Student: The target is an anti-sigma factor antagonist from the Bacteroidota/Chlorobiota group, or possibly one domain of it: MNYTINKIDGIAIFTLNENRLDANISGLVKGEFTALVKENSVRKMVIDLSSVESCDSSGLSTLLVANRLMGSVSGSLRIVCPSKKILTLIKITQLDKVLKLSNSYEEAMSELKLLH

The starting design is a 92-residue minibinder: SDFEFDFDIESLNEEEIVKARKEFIKRIKELIKELEKKLSKKDFKKVIKMAGKTGKKAFKAKRKEGYSPEIAIAMALDLVIFYLEYVLDLVQ

In silico complex, binder last:
Amino acid sequence: MNYTINKIDGIAIFTLNENRLDANISGLVKGEFTALVKENSVRKMVIDLSSVESCDSSGLSTLLVANRLMGSVSGSLRIVCPSKKILTLIKITQLDKVLKLSNSYEEAMSELKLLH
Amino acid sequence: SDFEFDFDIESLNEEEIVKARKEFIKRIKELIKELEKKLSKKDFKKVIKMAGKTGKKAFKAKRKEGYSPEIAIAMALDLVIFYLEYVLDLVQ
Repeated sequence: MNYTINKIDGIAIFTLNENRLDANISGLVKGEFTALVKENSVRKMVIDLSSVESCDSSGLSTLLVANRLMGSVSGSLRIVCPSKKILTLIKITQLDKVLKLSNSYEEAMSELKLLH
Repeated sequence: SDFEFDFDIESLNEEEIVKARKEFIKRIKELIKELEKKLSKKDFKKVIKMAGKTGKKAFKAKRKEGYSPEIAIAMALDLVIFYLEYVLDLVQ
């Protein structure tokens, strides 16, 4: 699984460099999110899906897990997802009502920097 | 726990698709039974209506992406399972 984790101004940026967010990698991705929150005490996070073209239901589940983990510690999460295919699935399942989606990496970072 | 089906729907052959579809329908029936126990009659009807819309919209989206009807149906059923599991988790 190809990914990077950077920290800028107290914000952890998880960047997925895979073409699909699916069942093949969902367990590993969930494990990374769990470690960021529980072991590294991350309270502001960006999930950057700019390189990801598609996902399946397992991929959507990983985003919900991240949202739940961050919520459990009163943290803040932003998801950068420009893919029409993924946005369509998020809207179809009404997850757009619970996930905070940003139009760009810059928007996500700007929004999180305004939080304390 | 959860649905243990760990697979890539895109790679299934015709026989595997038929089997997957049958298993997905079985899982959906199980989830509907659980939701009926935990929801008011009014909320249950709303959830079932939304699950139907989820399936219909997912099928149309996957057909537009170029998937065969057989694969698009399986993908739609998989997303319905995801939606129902998500709702079930919210009401616990």

Where do they meet?

Tutor: Mostly along the target's helices, where Leu60, Leu64, Ile92 and Leu95 offer nonpolar surface alongside Ser57, Ser61 and Thr93. Arg20, Lys85 and Arg68 add positive charge. The binder mainly uses its third and fourth helices. All structures and effects here are computed predictions, judged at the interface, and none is measured. Each mutant is compared with the baseline, the best design so far.

Student: Take K57H, A58E, D78H and L79I. The binder's Lys57 rests on target Ile92, which Ala58 grazes. Asp78 hydrogen-bonds to target Ser57, and Leu79 meets Thr93.

Tutor: This is predicted to be strongly deleterious. No reliable bound arrangement emerges. Placing a charge beside nonpolar Ile92 and replacing a hydrogen-bonding aspartate could both contribute.

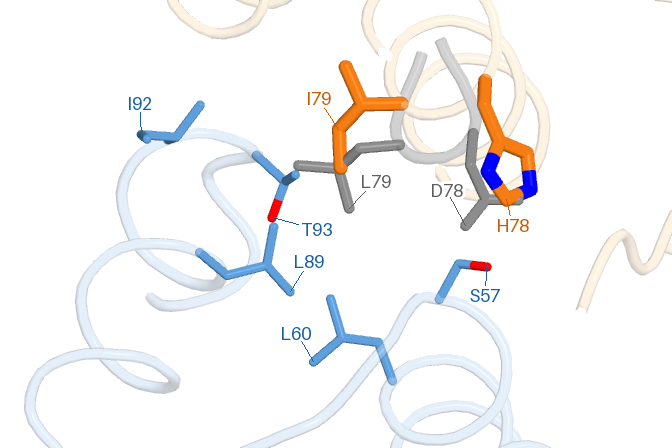
L79I and D78H near target Ser57 and Thr93, with old side chains gray, new ones orange and target residues blue. Throughout, dashed lines are the polar contacts of just the one model drawn; a bond that most other predictions lack is treated as absent in the text.

Student: What about E4A and T54V? The binder's Glu4 has no lasting contact, and Thr54 lies against target Ile92.

Tutor: The pair is predicted to improve binding and becomes the baseline. Ala4 stays clear of the target, while Val54 keeps the Ile92 contact. Exchanging a hydroxyl for a methyl plausibly suits that nonpolar neighbor, though either mutation could be responsible.

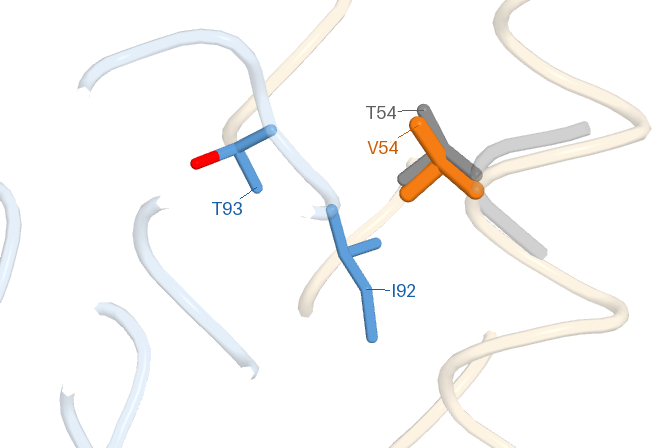
T54V beside target Ile92 and Thr93.

Student: Consider D8Q, E10Q, L79W and F82T. The binder's Asp8 and Glu10 form salt bridges with target Arg20, with Asp8 also near Asp22. Leu79 meets Thr93, and Phe82 covers Ser57, Leu60, Ser61, Leu64, Thr93 and Leu95.

Tutor: The mutant is far inferior by the score, with no dependable placement. It removes both acids facing Arg20, and threonine probably cannot fill the ring's space.

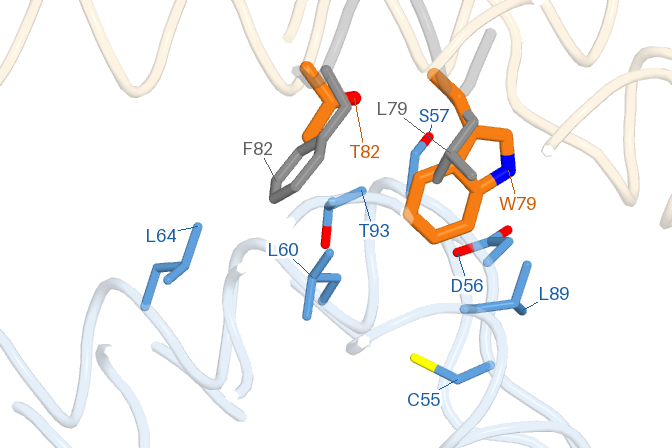
L79W and F82T near target Ser57, Leu60, Leu64 and Thr93.

Student: And F7Y, A61I, F82T and Y86K? The binder's Phe7 has no stable partner, and Ala61 brushes target Thr88. Phe82 covers the Leu60 patch, and Tyr86 lies against Leu64 and Leu95.

Tutor: It is predicted to bind much more weakly. Tyr7 skims the target and Ile61 reaches Ile92. Thr82 hydrogen-bonds to Ser57 but loses Ser61, Leu64 and Thr93, while Lys86 adds Val98 and a hydrogen bond to Gln94's backbone. Those bonds apparently cannot replace aromatic rings over leucines.

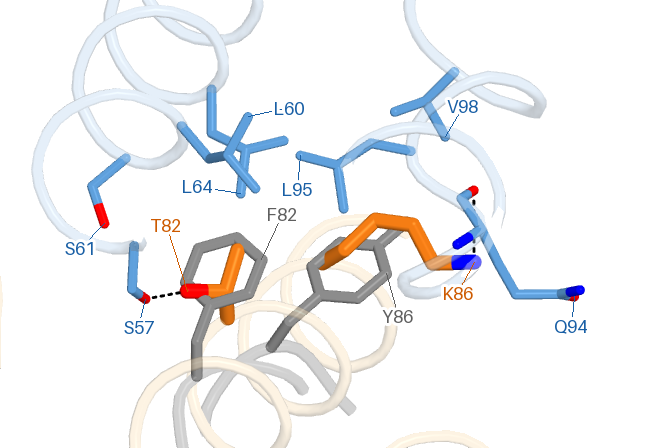
F82T and Y86K with target Ser57, Leu64, Gln94 and Leu95.

Student: Now D6N, D43S, V54I and D89E. The binder's Asp6 grazes target Ala23, Asp43 has no regular contact, Val54 touches Ile92, and Asp89 pairs with Arg68.

Tutor: This is predicted to be neutral, so the baseline stands. Ile54 also reaches Thr93, which binder Tyr83 loses, and Glu89 keeps the salt bridge. Preserving nonpolar character at 54 and charge at 89 may explain the tolerance.

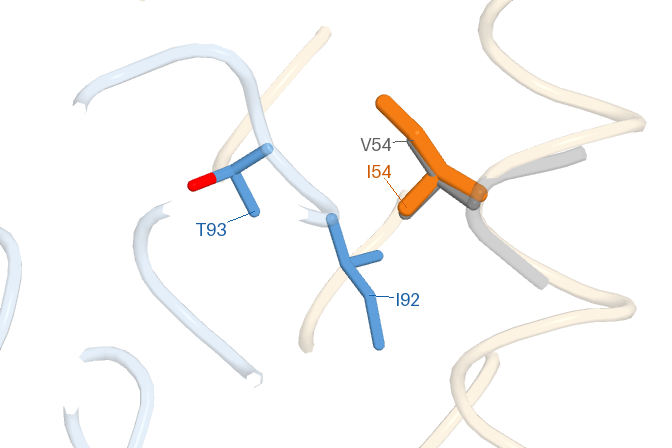
V54I beside target Ile92 and Thr93.

Student: How about K57L, E65Y, F82V and Y86L? The binder's Lys57 meets target Ile92, Glu65 leans on Lys85, and both rings cover the leucines.

Tutor: The set is computed to be highly unfavorable, and its pose is uncertain. The replacements at 82 and 86 remain nonpolar, so the missing size and flat shape may matter.

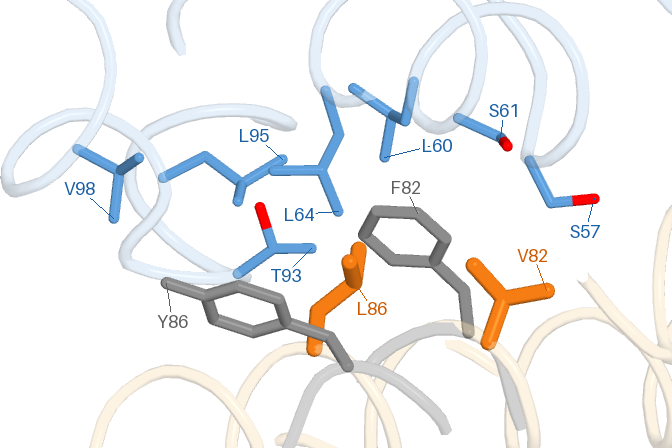
F82V and Y86L near target Leu60, Leu64 and Leu95.

Student: Suppose we take E10K, E65P, Y67F and D89K. The binder's Glu10 and Asp89 pair with target Arg20 and Arg68, Glu65 touches Lys85, and Tyr67 has no persistent partner.

Tutor: That is predicted to impair binding severely, leaving no trustworthy pose. Lysines facing arginines would turn attraction into repulsion, and proline may disturb the third helix.

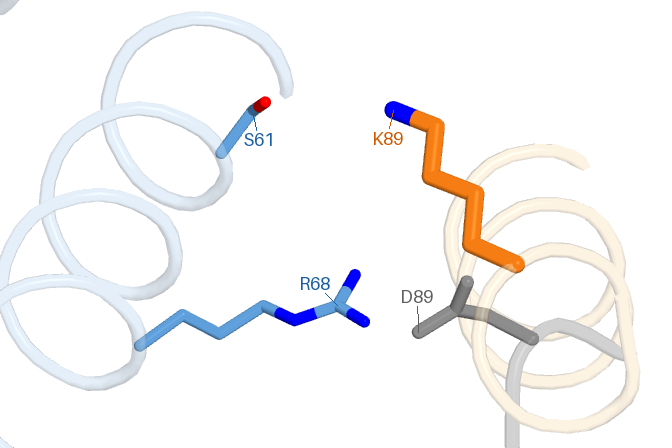
D89K near target Arg68 and Ser61.

Student: What of A58L and F82L? The binder's Ala58 grazes target Ile92, and Phe82 spans the patch from Ser57 to Leu95.

Tutor: Much weaker binding is predicted. Leu58 only skims Leu89 and Ile92. Leu82 retains Leu60, Ser61 and Leu64 but loses Ser57, Thr93 and Leu95, suggesting it cannot match the ring's reach. New contacts from the binder's first helix don't appear to compensate.

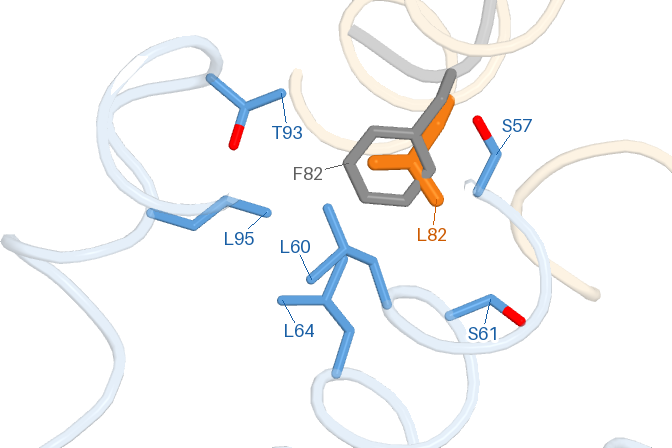
F82L with target Leu60, Leu64, Thr93 and Leu95.

Student: Take F5A, D8N, K62Y and D89E. The binder's Phe5 and Lys62 lightly touch target Ala23 and Leu89, respectively. Asp8 pairs with Arg20 but sits near Asp22, and Asp89 pairs with Arg68.

Tutor: This is predicted to be beneficial, and all four mutations join the baseline. Tyr62 settles against Leu89, Ala5 brushes Ala23 and Ser58, and Glu89 holds Arg68. Asn8 gives up both the salt bridge and the like-charge encounter. Binder Ser1 gains a backbone hydrogen bond with target Ser57. Added nonpolar contact and reduced repulsion are plausible reasons, but neither is isolated.

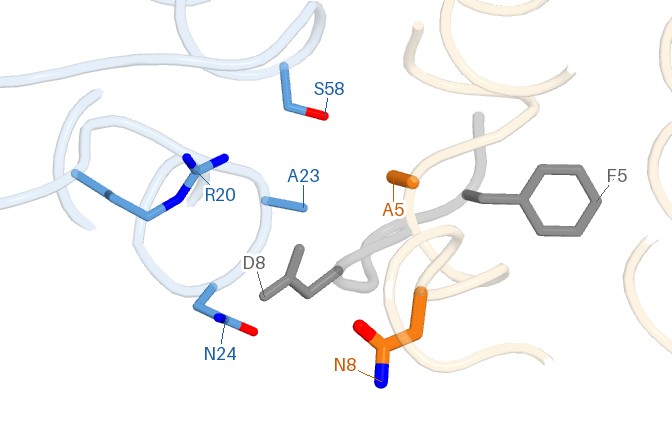
D8N and F5A near target Arg20, Ala23 and Ser58.

Student: And D2Y, M50S, K57I and F82Q? The binder's Asp2 now pairs with target Lys30. Met50 meets Gln94, Lys57 meets Ile92, and Phe82 covers the leucines.

Tutor: It is predicted to be very deleterious, with no credible bound arrangement. A polar amide probably suits the leucine patch poorly, and tyrosine cannot supply the charge facing Lys30.

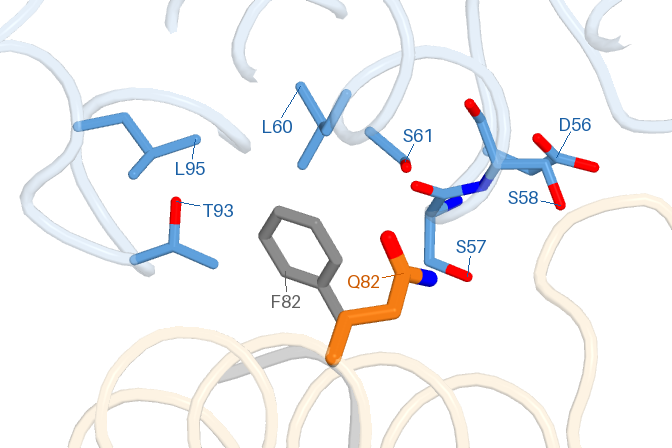
F82Q, overlaid on the baseline's pose, near target Ser57, Leu60 and Leu95.

Student: Consider V54S, K57V, E65I and D78E. The binder's Val54 and Lys57 both touch target Ile92, Glu65 meets Lys85, and Asp78 hydrogen-bonds to Ser57.

Tutor: This is markedly inferior by the score, and its placement is unresolved. Shorter side chains may uncover Ile92, while the longer acid may misalign with Ser57.

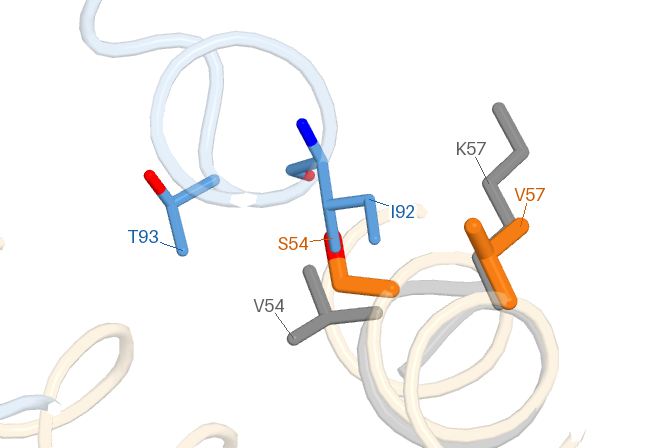
V54S and K57V, overlaid on the baseline's pose, beside target Ile92 and Thr93.

Student: What about D2N and A61V? The binder's Asp2 pairs with target Lys30, and Ala61 grazes Thr88 and Ile92.

Tutor: The pair is predicted to bind more weakly. Asn2 merely brushes Lys30 and Ser61, while Val61 makes the same light contacts as alanine. The lost salt bridge is the likelier cause, though valine could contribute.

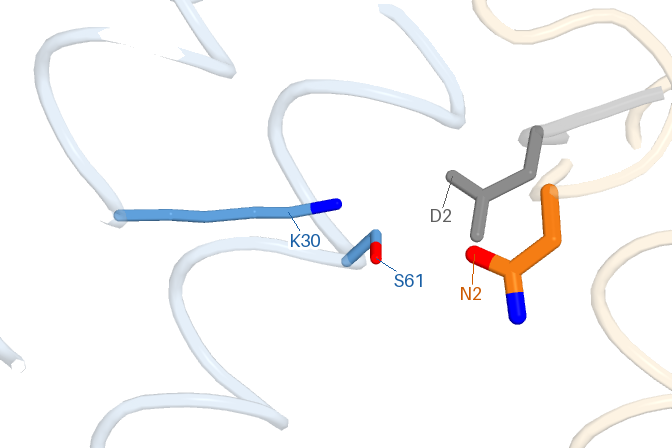
D2N near target Lys30 and Ser61.

Student: Now V54A and A58L. The binder's Val54 sits against target Ile92, which Ala58 only skims.

Tutor: Together they are computed to be strongly unfavorable. Leu58 now presses against Ile92, but Ala54 hardly reaches it. Binder Tyr62 loses Leu89, and Leu79 shifts from Thr93 to Leu89. Moving bulk along the helix seems to unsettle the fit.

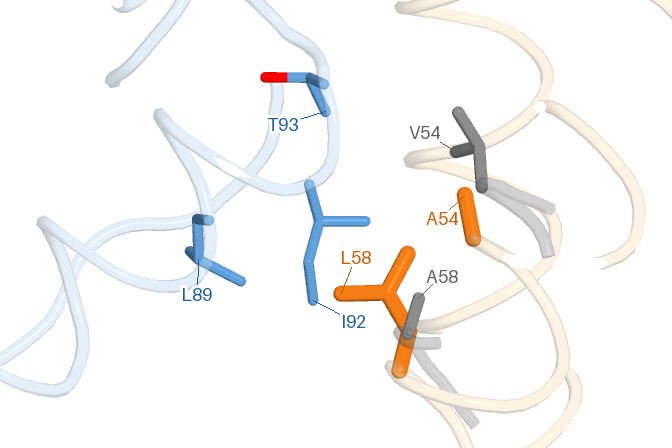
V54A and A58L near target Leu89, Ile92 and Thr93.

Student: How do A5G and L79H fare? The binder's Ala5 brushes target Ala23 and Ser58, and Leu79 touches Ser57 and Thr93.

Tutor: They are predicted to impair binding greatly, and no convincing pose remains. Histidine may be too polar or the wrong shape here, and glycine may loosen the first helix.

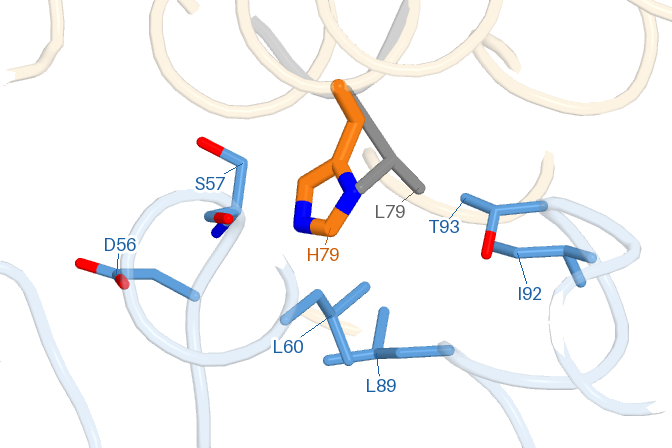
L79H near target Ser57, Leu60 and Thr93.

Student: Take M50L, Y62L, D78S and E89D. In that order, the old residues contact target Gln94, Leu89, Ser57 and Arg68.

Tutor: The mutant is far inferior by the score. Asp89 keeps the salt bridge, but Leu50 and Ser78 only graze their partners, and Leu62 loses its own. Those shorter side chains probably cost more than new hydrogen bonds to target Asn24 and Ser58 return.

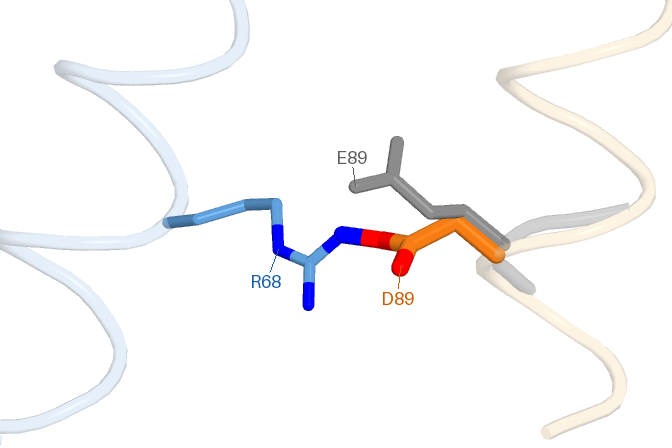
E89D beside target Arg68.

Student: And E10A, A61L, Y67N and F82Y? The binder's Glu10 pairs with target Arg20, which Tyr67 brushes. Ala61 skims Thr88 and Ile92, and Phe82 covers the leucines.

Tutor: This is predicted to be strongly deleterious. Ala10 cannot form the salt bridge, and Asn67 loses contact. Leu61 reaches Leu89 as binder Tyr62 leaves it. Tyr82 keeps most of the patch except Leu64. Its hydroxyl may fit poorly, but the other losses could equally explain the result.

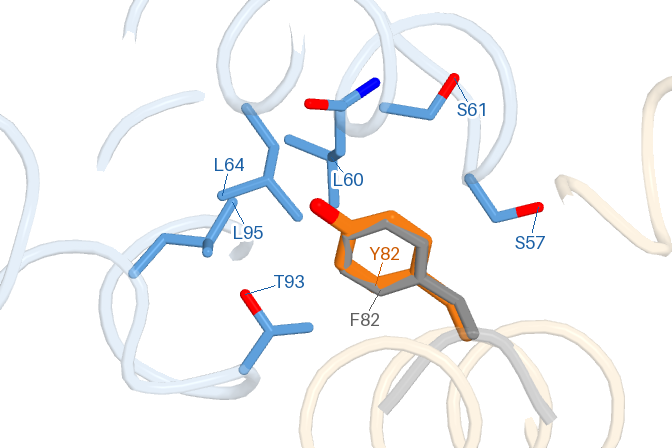
F82Y with target Leu60, Leu64 and Leu95.

Student: What about F82I and Y86S? Both of these binder rings touch target Leu64 and Leu95.

Tutor: Weaker binding is predicted. Ile82 keeps much of the patch but loses Leu64, and Ser86 retains only Leu64. Reduced nonpolar coverage is the likely cost. The contacts don't explain why the drop is milder than with other replacements at 82.

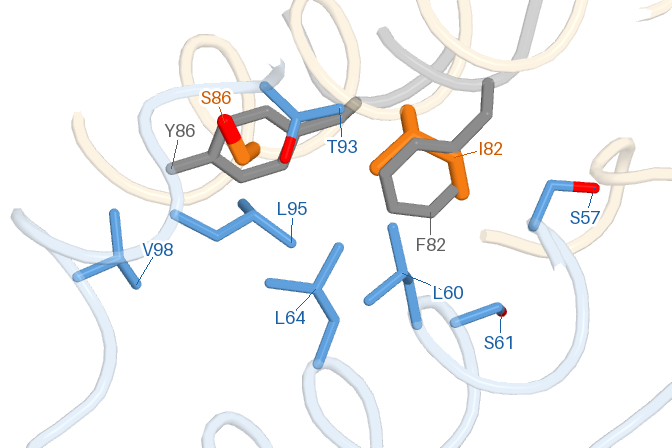
F82I and Y86S near target Leu60, Leu64 and Leu95.

Student: Consider D2Y, E65V, L79D and Y86I. The binder's Asp2 pairs with target Lys30, and Glu65 meets Lys85. Leu79 touches Ser57 and Thr93, and Tyr86 covers Leu64 and Leu95.

Tutor: The set is computed to be very unfavorable, without a reliable pose. It removes acids beside target lysines and probably buries a charge at 79.

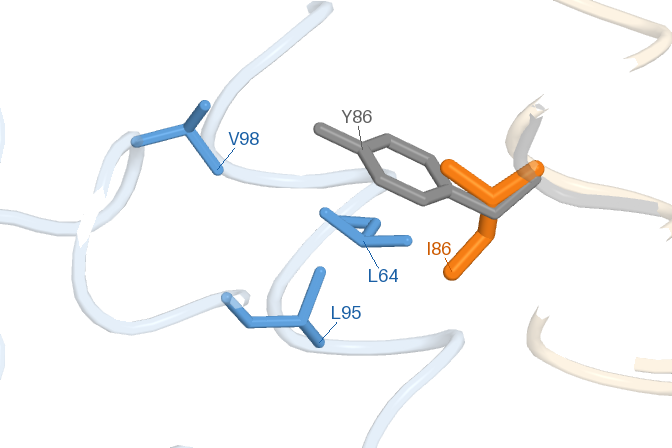
Y86I, overlaid on the baseline's pose, near target Leu64, Leu95 and Val98.

Student: Which design is best overall?

Tutor: The one carrying E4A, F5A, D8N, T54V, K62Y and D89E. Its interface is confidently modelled, and it is predicted to bind more tightly than the start: SDFAADFNIESLNEEEIVKARKEFIKRIKELIKELEKKLSKKDFKKVIKMAGKVGKKAFKAYRKEGYSPEIAIAMALDLVIFYLEYVLELVQ

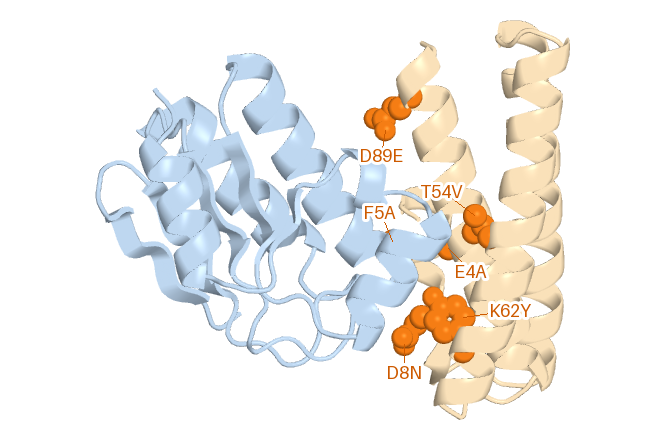
The final complex, target pale blue and binder pale orange, with side chains that differ from the start as orange spheres.

Student: So what does this target want from a binder?

Tutor: Mutations always come in groups here, so individual preferences are inferred. The predictions favor phenylalanine at binder position 82 and tyrosine at 86 over the target's leucine patch, with leucine at 79 beside Thr93. Every mutant replacing one of these falls behind. They also favor valine or isoleucine at 54 and the long Lys57 against target Ile92, tyrosine at 62 against Leu89, and methionine at 50 against Gln94.

Around that core, they favor aspartate at 78 for target Ser57, and acids at 2, 10, 65 and 89 facing Lys30, Arg20, Lys85 and Arg68. The acid at 8, near target Asp22, appears dispensable. They argue against shrinking the aromatic core, putting polar groups at 79 or 82, enlarging the alanines at 58 and 61, and facing the target's arginines with positive charge.